# Side-chain swaps in an antibody against a Hahella TPR repeat protein

The target is the Hahella protein annotated as FOG: TPR repeat, possibly a single domain of it: MSSGIALPFFDEIHQLALDIVNASAEGDTKALWRSYQELRALCENNEFTPRNHPFQWEALADFTCDNQQALKIYRKALQFATEQNLVDYAASITFAMGSRLYDDGELDAARELLLQANELAKSTNDLELRREISVLLLACCE

The starting antibody Fv, numbered sequentially along each chain: VH: EVQLQQSGPELVKPGASVKMSCKASGYTFTDERMHWVKQKPGQGLEWIGYIVPKADVTKYNEKFKGKATLTSDKSSSTAYMELSSLTSEDSAVYYCARGRPFDYWGQGTLVTVSA VL: DIVMTQSPATLSVTPGDRVSLSCRASQSIDMDIHWYRQKSHESPRLLIKYAFDLISGIPSRFSGSGSGSDFTLSINSVEPEDVGVYYCQNDFDEPLTFGSGTKLEIK

Predicted complex (target, then binder):
């Protein structure tokens, strides 16, 4: 993914992500929602500070169950990635948005985003992301 | 102990403006958003918007854009709301409330708009 | 805007009764709903966050349930101090919206 540079709140977000995954695996809905809301609060409380980073919002969106709500959060993450010139994150976020639209059956919208993610990913070294984009683009064309 | 202390009641004429305050104590003022909520007499609650004190960033319910203006003073840990061009529809109790969910509320500021 | 519909508008009960207050959202809001009680001449007080999570200091006779668009606040044995207006609140999407309230009163 990104370089080894210390990401703001990385340890906190990583732990919350683990808590969400573990709660989901155990079927513990209450623990899952508590950890998700802690993640959302961290993002919102930090939104207008120098420590705000698209990584934080991408993680929140990844764990957001409702696809339309997730897309709203991904759009915010993409805005921050663009403003900070973080092309790797912009590609990853745009791909995630396309994936969500594909899952919703919005194939034309998904294709548009995936073409955009493909262009962004060309300037990155993330070969696995570029492969994933290509696979999903082919799926949208059939 | 978290406390939100609001300014006292206001009796104002239509067309005027009013500015009320919400002084926070018991927590780091810049760590939380401050929301404002309207309650007309005998009616429910209506969200106005919030301010982020650290950055002076505001977000408004579309219904209140142009009516309400939110500001804050970090040095005094105080949030403010100004209501402009008052009409009888603005007669209400106005609350400040911390964070989401709203775990702490001020006591409310009664605004009465009377000809 | 997400509309929160509360029922009944008024509920008259005897102390000791088990009661349930209904809140229905106009769309799925997952579990992003909070419950408040407002006693006469007081500001609202948060009781339950995120559908089921009871706030510290609130008596255990209060509970919340539901998900999606249908939510319930329950009091398993009403006490006289529980009188007030109960509001549910959408926290799923902006604008944040409240239900019209359920007034709980003692017969």
């Amino acid at each position: 993914m990104s370089s080894g540079i210390a990401l703001p709140f990385f340890d906190e977000i990583h732990q919350l992500a683990l808590d969400i995954v573990n709660a989901s695996a155990e079927g513990d809905t209450k623990a899952l929602w508590r950890s998700y809301q802690e993640l959302r609060a961290l993002c919102e409380n930090n939104e207008f500070t120098p420590r705000n980073h698209p990584f934080q919002w991408e993680a929140l969106a990844d764990f957001t169950c409702d696809n339309q709500q997730a897309l709203k959060i991904y759009r915010k993450a993409l805005q921050f990635a663009t403003e900070q010139n973080l092309v790797d994150y912009a590609a990853s976020i745009t791909f995630a948005m396309g994936s969500r639209l594909y899952d919703d059956g919005e194939l034309d919208a998904a294709r548009e985003l995936l073409l955009q993610a493909n262009e962004l990913a060309k300037s990155t070294n993330d070969l696995e992301l570029r492969r994933e984009i290509s696979v999903l683009l082919l799926a949208c064309c059939e | 102990e978290v406390q939100l202390q609001q300014s006292g009641p206001e009796l104002v004429k239509p067309g005027a403006s009013v500015k009320m305050s919400c002084k926070a104590s018991g927590y780091t003022f810049t760590d939380e958003r401050m929301h404002w909520v309207k309650q007309k007499p005998g009616q429910g609650l209506e969200w106005i918007g919030y301010i982020v004190p650290k950055a002076d960033v505001t977000k408004y319910n579309e219904k209140f854009k142009g009516k309400a203006t939110l500001t804050s003073d970090k040095s005094s840990s105080t949030a403010y709301m100004e209501l402009s061009s008052l009409t009888s529809e603005d007669s209400a109790v106005y609350y400040c409330a911390r964070g989401r969910p709203f775990d702490y509320w001020g006591q409310g500021t009664l605004v009465t708009v009377s000809a | 805007d997400i509309v929160m519909t509360q029922s009944p508008a008024t509920l008259s009960v005897t102390p000791g009764d088990r009661v349930s207050l209904s809140c229905r959202a106009s769309q799925s809001i997952d579990m992003d709903i909070h419950w408040y009680r407002q006693k006469s001449h007081e500001s609202p007080r948060l009781l339950i966050k995120y559908a089921f999570d009871l706030i510290s200091g609130i008596p255990s006779r209060f509970s919340g349930s539901g998900s999606g668009s249908d939510f319930t606040l329950s009091i398993n044995s009403v006490e006289p101090e529980d009188v007030g207006v109960y509001y549910c609140q959408n926290d799923f999407d902006e604008p944040l919206t409240f239900g019209s309230g359920t007034k709980l009163e003692i017969k």

All structures here, and all gains, losses and neutral effects, are computational estimates rather than measurements.

## Heavy-chain CDR1 and light-chain CDR1 and CDR2

The first design makes one swap, heavy-chain D31T, and the predicted outcome for binding is essentially no change. Aspartate and threonine both only graze target Asn45, which may be why the choice matters little. Heavy-chain Arg33 loses its hydrogen bond to the backbone of target Glu44 at no evident cost. The starting antibody remains the template, the best design so far on which the next is built.

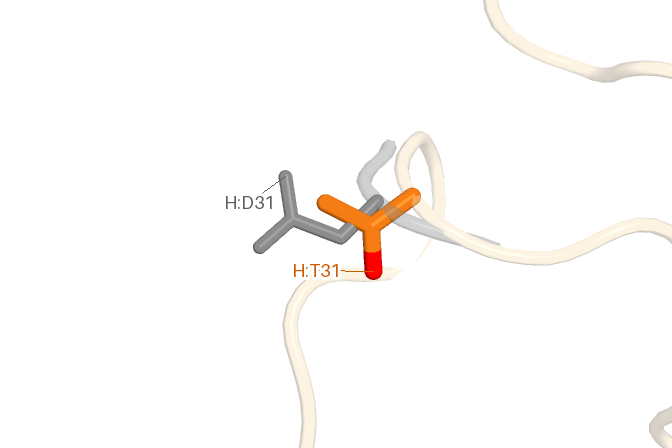
Heavy-chain D31T, with the old side chain gray and the new one orange; target residues, blue in other close-ups, are too distant to appear. Only one of the repeated predictions is pictured each time, with dashes for its possible hydrogen bonds; the text follows the consensus of the predictions, so the two can differ.

Next comes light-chain D53N. Predicted affinity for the target: much worsened. Light-chain Asp53 lies against target Arg34 and forms a salt bridge with it, whereas the asparagine version cannot be placed reliably on the target. Asparagine is about the same size but neutral, so the negative charge is probably what counts. Asp53 stays.

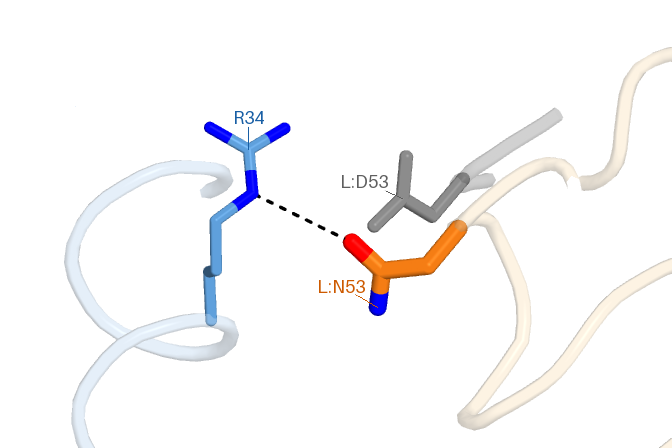
Light-chain D53N beside target Arg34.

If you make light-chain Y50G, predicted binding goes up. The tyrosine rests on target Gln37 and hydrogen-bonds to it, while glycine only brushes Gln37 and target Trp33. Losing contacts does not itself explain a gain, but the large ring may keep neighboring residues from settling against the target helix. This design becomes the template.

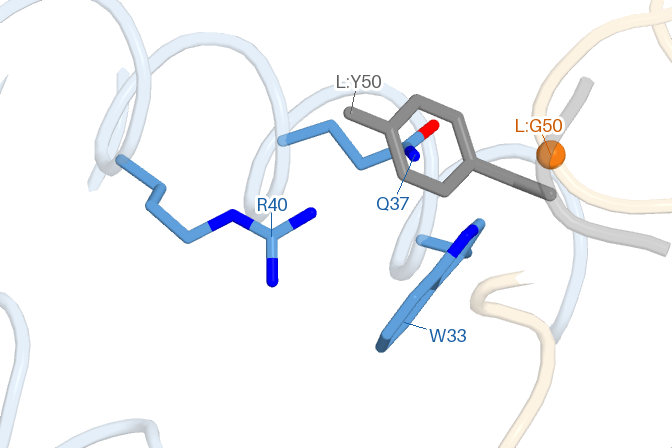
Light-chain Y50G with target Trp33, Gln37 and Arg40.

Three swaps are made together, light-chain D30S+M31F+D53N, and the predicted outcome is a steep decline. Light-chain Ser30 gives up the aspartate's contact with target Trp33. Light-chain Phe31 touches target Thr29 and Trp33 but lacks the backbone hydrogen bond that Met31 makes to Trp33. Light-chain Asn53 has only glancing contacts and no salt bridge to target Arg34. D53N is the likeliest culprit, having already done harm alone, though the others may contribute. None is kept.

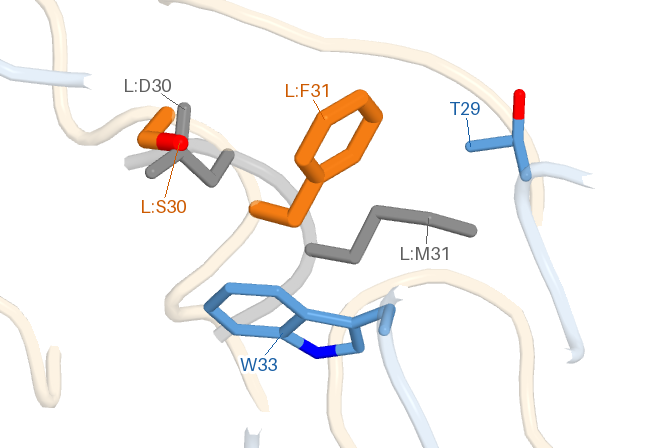
Light-chain D30S+M31F with target Thr29 and Trp33.

## Heavy-chain CDR2 and the target loop at Phe48

The next swap is heavy-chain K54R. Modelled affinity: improved. Lysine contacts only target Thr49, while arginine lies against both Thr49 and Phe48. Its flat guanidinium group suits an aromatic neighbor, so wider coverage of this loop, with the charge unchanged, plausibly explains the gain. Arg54 joins the template.

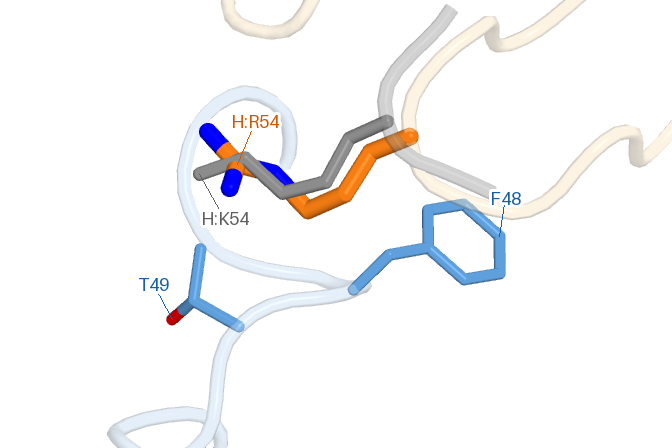
Heavy-chain K54R with target Phe48 and Thr49.

If you make heavy-chain V52A, expected binding goes down. Both residues touch target Phe48, so no contact disappears outright. Alanine has two fewer carbons, however, and probably buries less of the ring. The template keeps Val52.

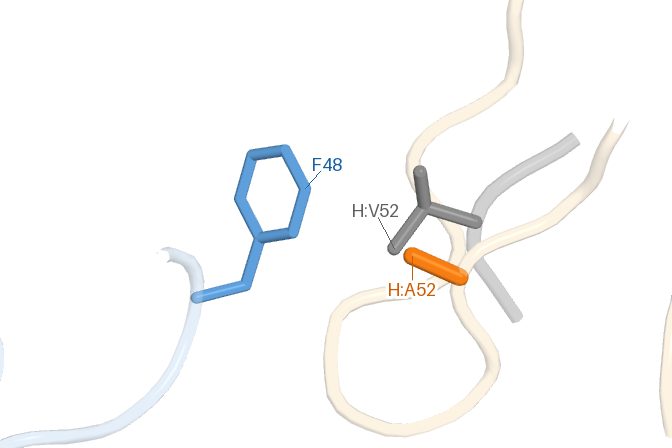
Heavy-chain V52A beside target Phe48.

## Across the light-chain face

Light-chain M31F is now made alone, and the predicted outcome is no appreciable change. Phenylalanine keeps the packing against target Trp33 and reaches target Thr29, but the backbone hydrogen bond to Trp33 is lost. These effects may cancel. The result also suggests that M31F was not the main problem in the earlier triple swap. The template retains Met31.

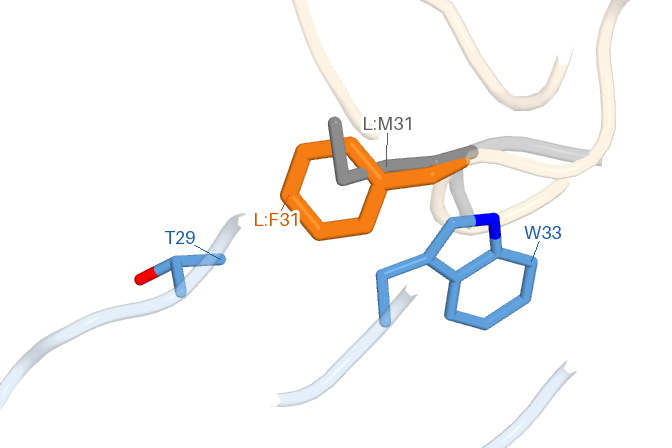
Light-chain M31F with target Thr29 and Trp33.

The following design carries light-chain F52S. Computed affinity: worsened. The phenylalanine spans target Lys30, Trp33 and Arg34, whereas serine hardly reaches Lys30. Lysine and arginine have long nonpolar stems, which together with tryptophan can make a good seat for a ring.

Other contacts rearrange: light-chain Asp53 shifts its packing from target Arg34 to Lys30, light-chain Met31 reaches target Thr29, and heavy-chain Arg33 gains a salt bridge with target Glu44. These apparently do not make up for the missing ring, and Phe52 stays.

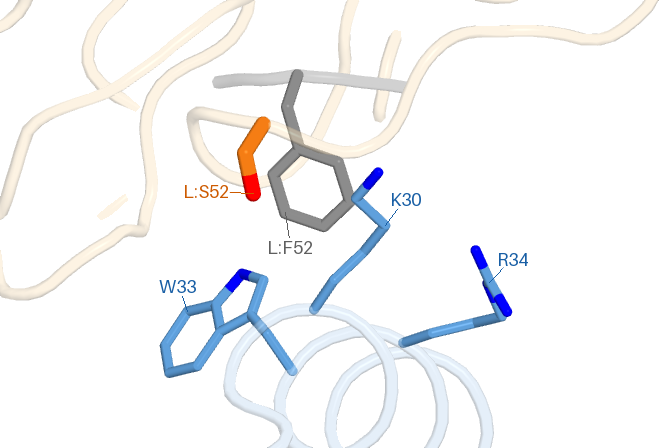
Light-chain F52S with target Lys30, Trp33 and Arg34.

If you make light-chain D93G, predicted binding falls. The aspartate forms a salt bridge with target Lys72, while glycine merely skims target Gln69. Light-chain Phe92 gains a backbone hydrogen bond to Gln69, but that seems a poor trade for the charge pair. The swap is dropped.

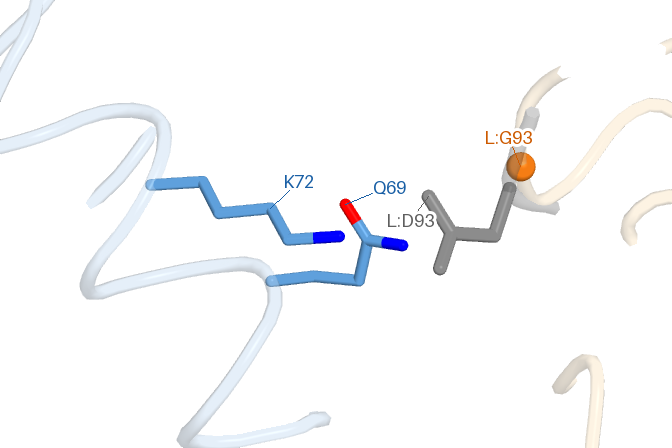
Light-chain D93G with target Gln69 and Lys72.

Light-chain G50Y puts the original tyrosine back, and the predicted outcome is a decline. The ring again rests on target Gln37, but target Trp33 loses its hydrogen bond with the light-chain Met31 backbone and its packing with light-chain Asp32 and Phe52. This supports the idea that bulk here obstructs the fit around Trp33: a side chain can make a contact of its own while costing its neighbors more. Gly50 stays.

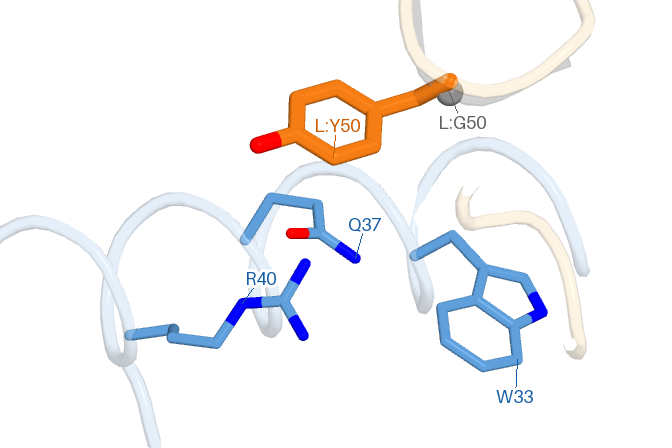
Light-chain G50Y with target Trp33, Gln37 and Arg40.

Next is heavy-chain V57I + light-chain F92T+D93Y. Predicted affinity: sharply worsened. In the template, heavy-chain Val57 touches target Phe48, light-chain Phe92 lies against target Asp66 and Gln69, and light-chain Asp93 pairs with target Lys72. The new design yields no trustworthy bound structure, so its contacts are unknown. Losing Asp93 probably contributes, as D93G suggests, but the three effects cannot be separated. The template is unchanged.

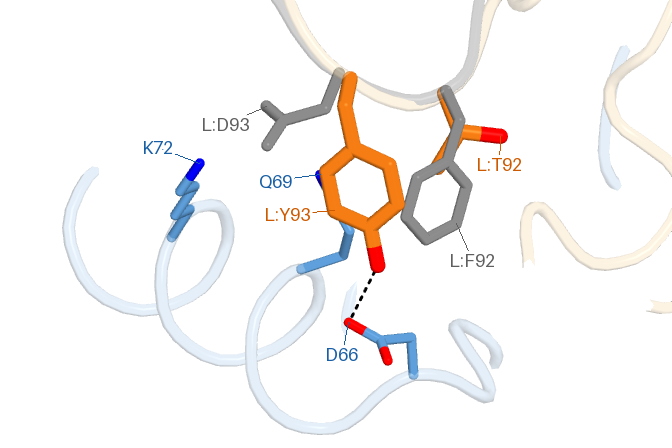
Light-chain F92T+D93Y with target Asp66, Gln69 and Lys72.

## Light-chain CDR1 and its surroundings

If you make light-chain H34D, modelled binding stays about where it is. Histidine is only just within reach of target Gln37, and aspartate makes no lasting contact with the target. An added negative charge seems to offer little without a partner to pair with. His34 is retained.

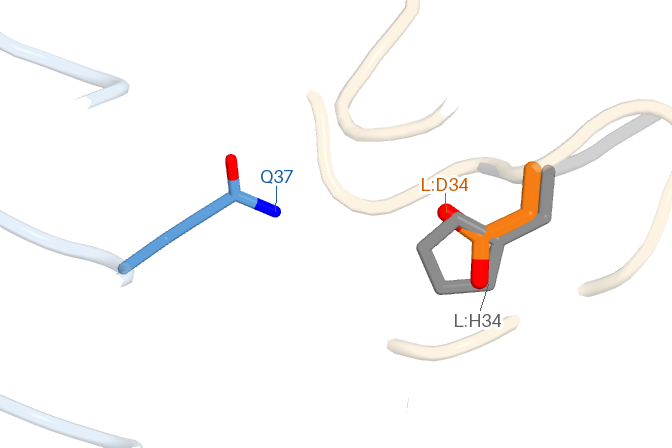
Light-chain H34D near target Gln37.

The swap light-chain D32V is made, and the computed outcome for binding is a decline. Valine still touches target Trp33 but cannot keep the aspartate's salt bridge with target Arg40, which pairs with light-chain Asp91 instead. Light-chain Met31 also loses its backbone hydrogen bond to Trp33, and light-chain Phe52 and Asp53 no longer pack against target Arg34. Asp32 may therefore help position its neighbors as well as supply a charge, and it stays.

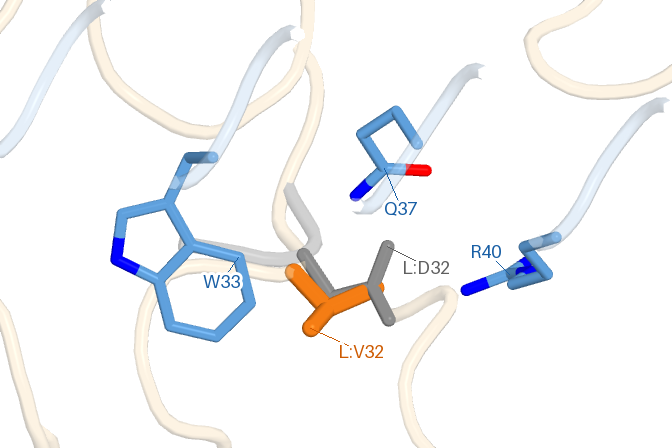
Light-chain D32V with target Trp33, Gln37 and Arg40.

Then comes light-chain D30N+D32V+D53W. Expected affinity: greatly worsened. These swaps remove the acids that pair with target Arg40 and Arg34, along with the one resting on target Trp33. No dependable arrangement of the complex emerges. The loss fits the single swaps at light-chain positions 32 and 53, though it does not reveal what D30N or the tryptophan's bulk contributes. All three are discarded.

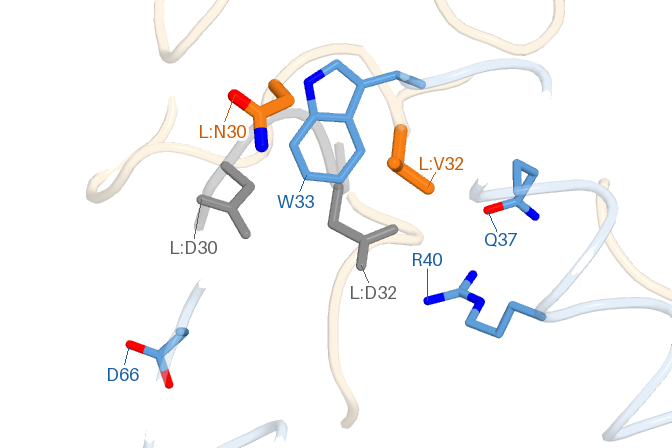
Light-chain D30N+D32V with target Trp33, Gln37, Arg40 and Asp66.

If you make light-chain M31E, predicted binding drops steeply. Methionine lies against target Trp33 and hydrogen-bonds to it through the backbone, while the glutamate design cannot be positioned with any certainty. Since phenylalanine is tolerated here, the site appears to need a nonpolar side chain, and burying a carboxylate against the tryptophan would likely be costly. The template stands.

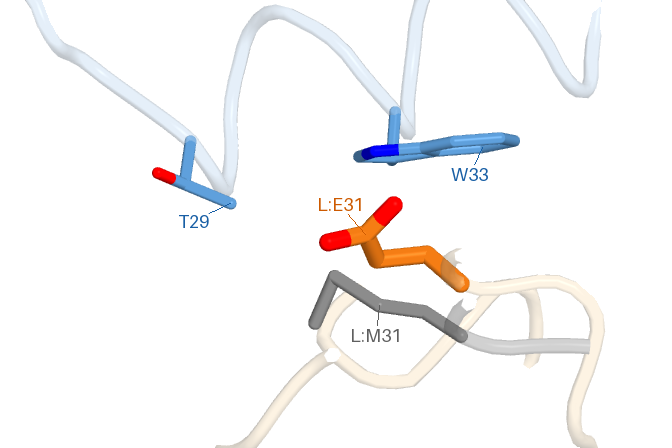
Light-chain M31E with target Thr29 and Trp33.

A combined change is made, heavy-chain F102L + light-chain D30E+M31F, and the predicted outcome is an improvement. Light-chain Glu30, one carbon longer than aspartate, trades contact with target Trp33 for a hydrogen bond to the backbone of target Asp66. Light-chain Phe31 again covers target Thr29 and Trp33 without the backbone hydrogen bond. Heavy-chain position 102 has no stable target contact as either phenylalanine or leucine, so any effect is presumably indirect.

Elsewhere, heavy-chain Arg100 gains packing against target Arg40, and heavy-chain Arg33 loses its salt bridge with target Glu47. M31F was neutral alone and the other two are never isolated, so the credit belongs to the combination. All three are carried forward.

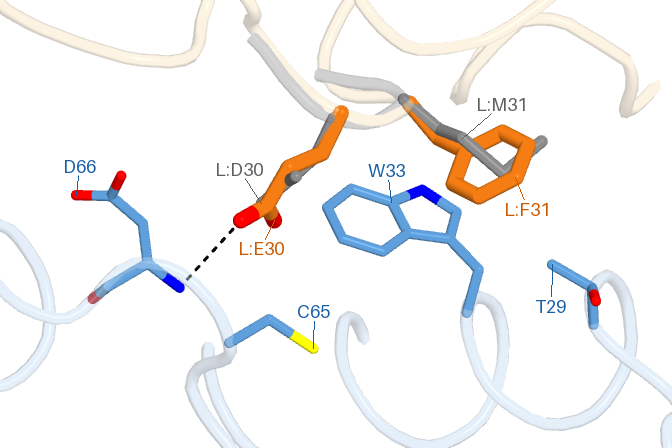
Light-chain D30E+M31F with target Thr29, Trp33, Cys65 and Asp66.

## The whole interface

This last design is the best overall, carrying heavy-chain K54R+F102L and light-chain D30E+M31F+Y50G: VH: EVQLQQSGPELVKPGASVKMSCKASGYTFTDERMHWVKQKPGQGLEWIGYIVPRADVTKYNEKFKGKATLTSDKSSSTAYMELSSLTSEDSAVYYCARGRPLDYWGQGTLVTVSA VL: DIVMTQSPATLSVTPGDRVSLSCRASQSIEFDIHWYRQKSHESPRLLIKGAFDLISGIPSRFSGSGSGSDFTLSINSVEPEDVGVYYCQNDFDEPLTFGSGTKLEIK

It is predicted to bind far better than the starting antibody, with moderate confidence in the modelled interface.

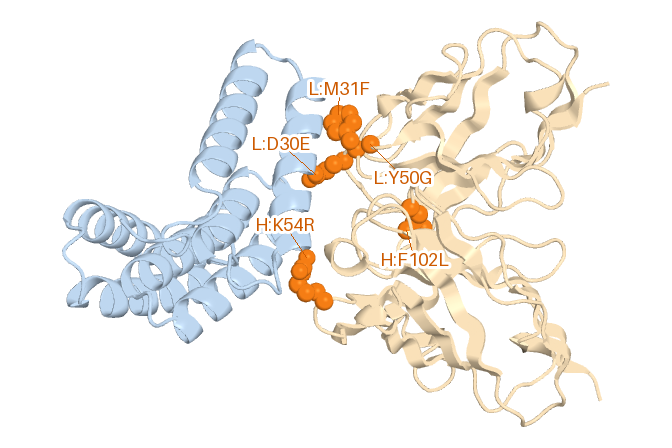
The final complex, with the target pale blue, the binder pale orange and the side chains that differ from the start as orange spheres.

The predictions favor a binder that meets the target's positive charges with acids: light-chain Asp53 for target Arg34, light-chain Asp32 for target Arg40, and light-chain Asp93 for target Lys72. Around target Trp33 they favor nonpolar packing from light-chain Phe52 and a methionine or phenylalanine at light-chain position 31, with glycine at position 50 apparently leaving room. Light-chain Glu30 can reach the target backbone at Asp66, though its support comes only from a combined swap.

On the heavy chain, they favor covering target Phe48 with Val52, Ala55, Val57 and Arg54, which also reaches target Thr49. Heavy-chain Arg100 pairs with target Glu44 but sits near the like-charged target Arg40, and no swap tests it.

The changes to avoid, on these predictions, are removing the salt-bridging light-chain acids, shrinking position 52 of either chain, placing glutamate at light-chain position 31, and restoring the bulky tyrosine at light-chain position 50.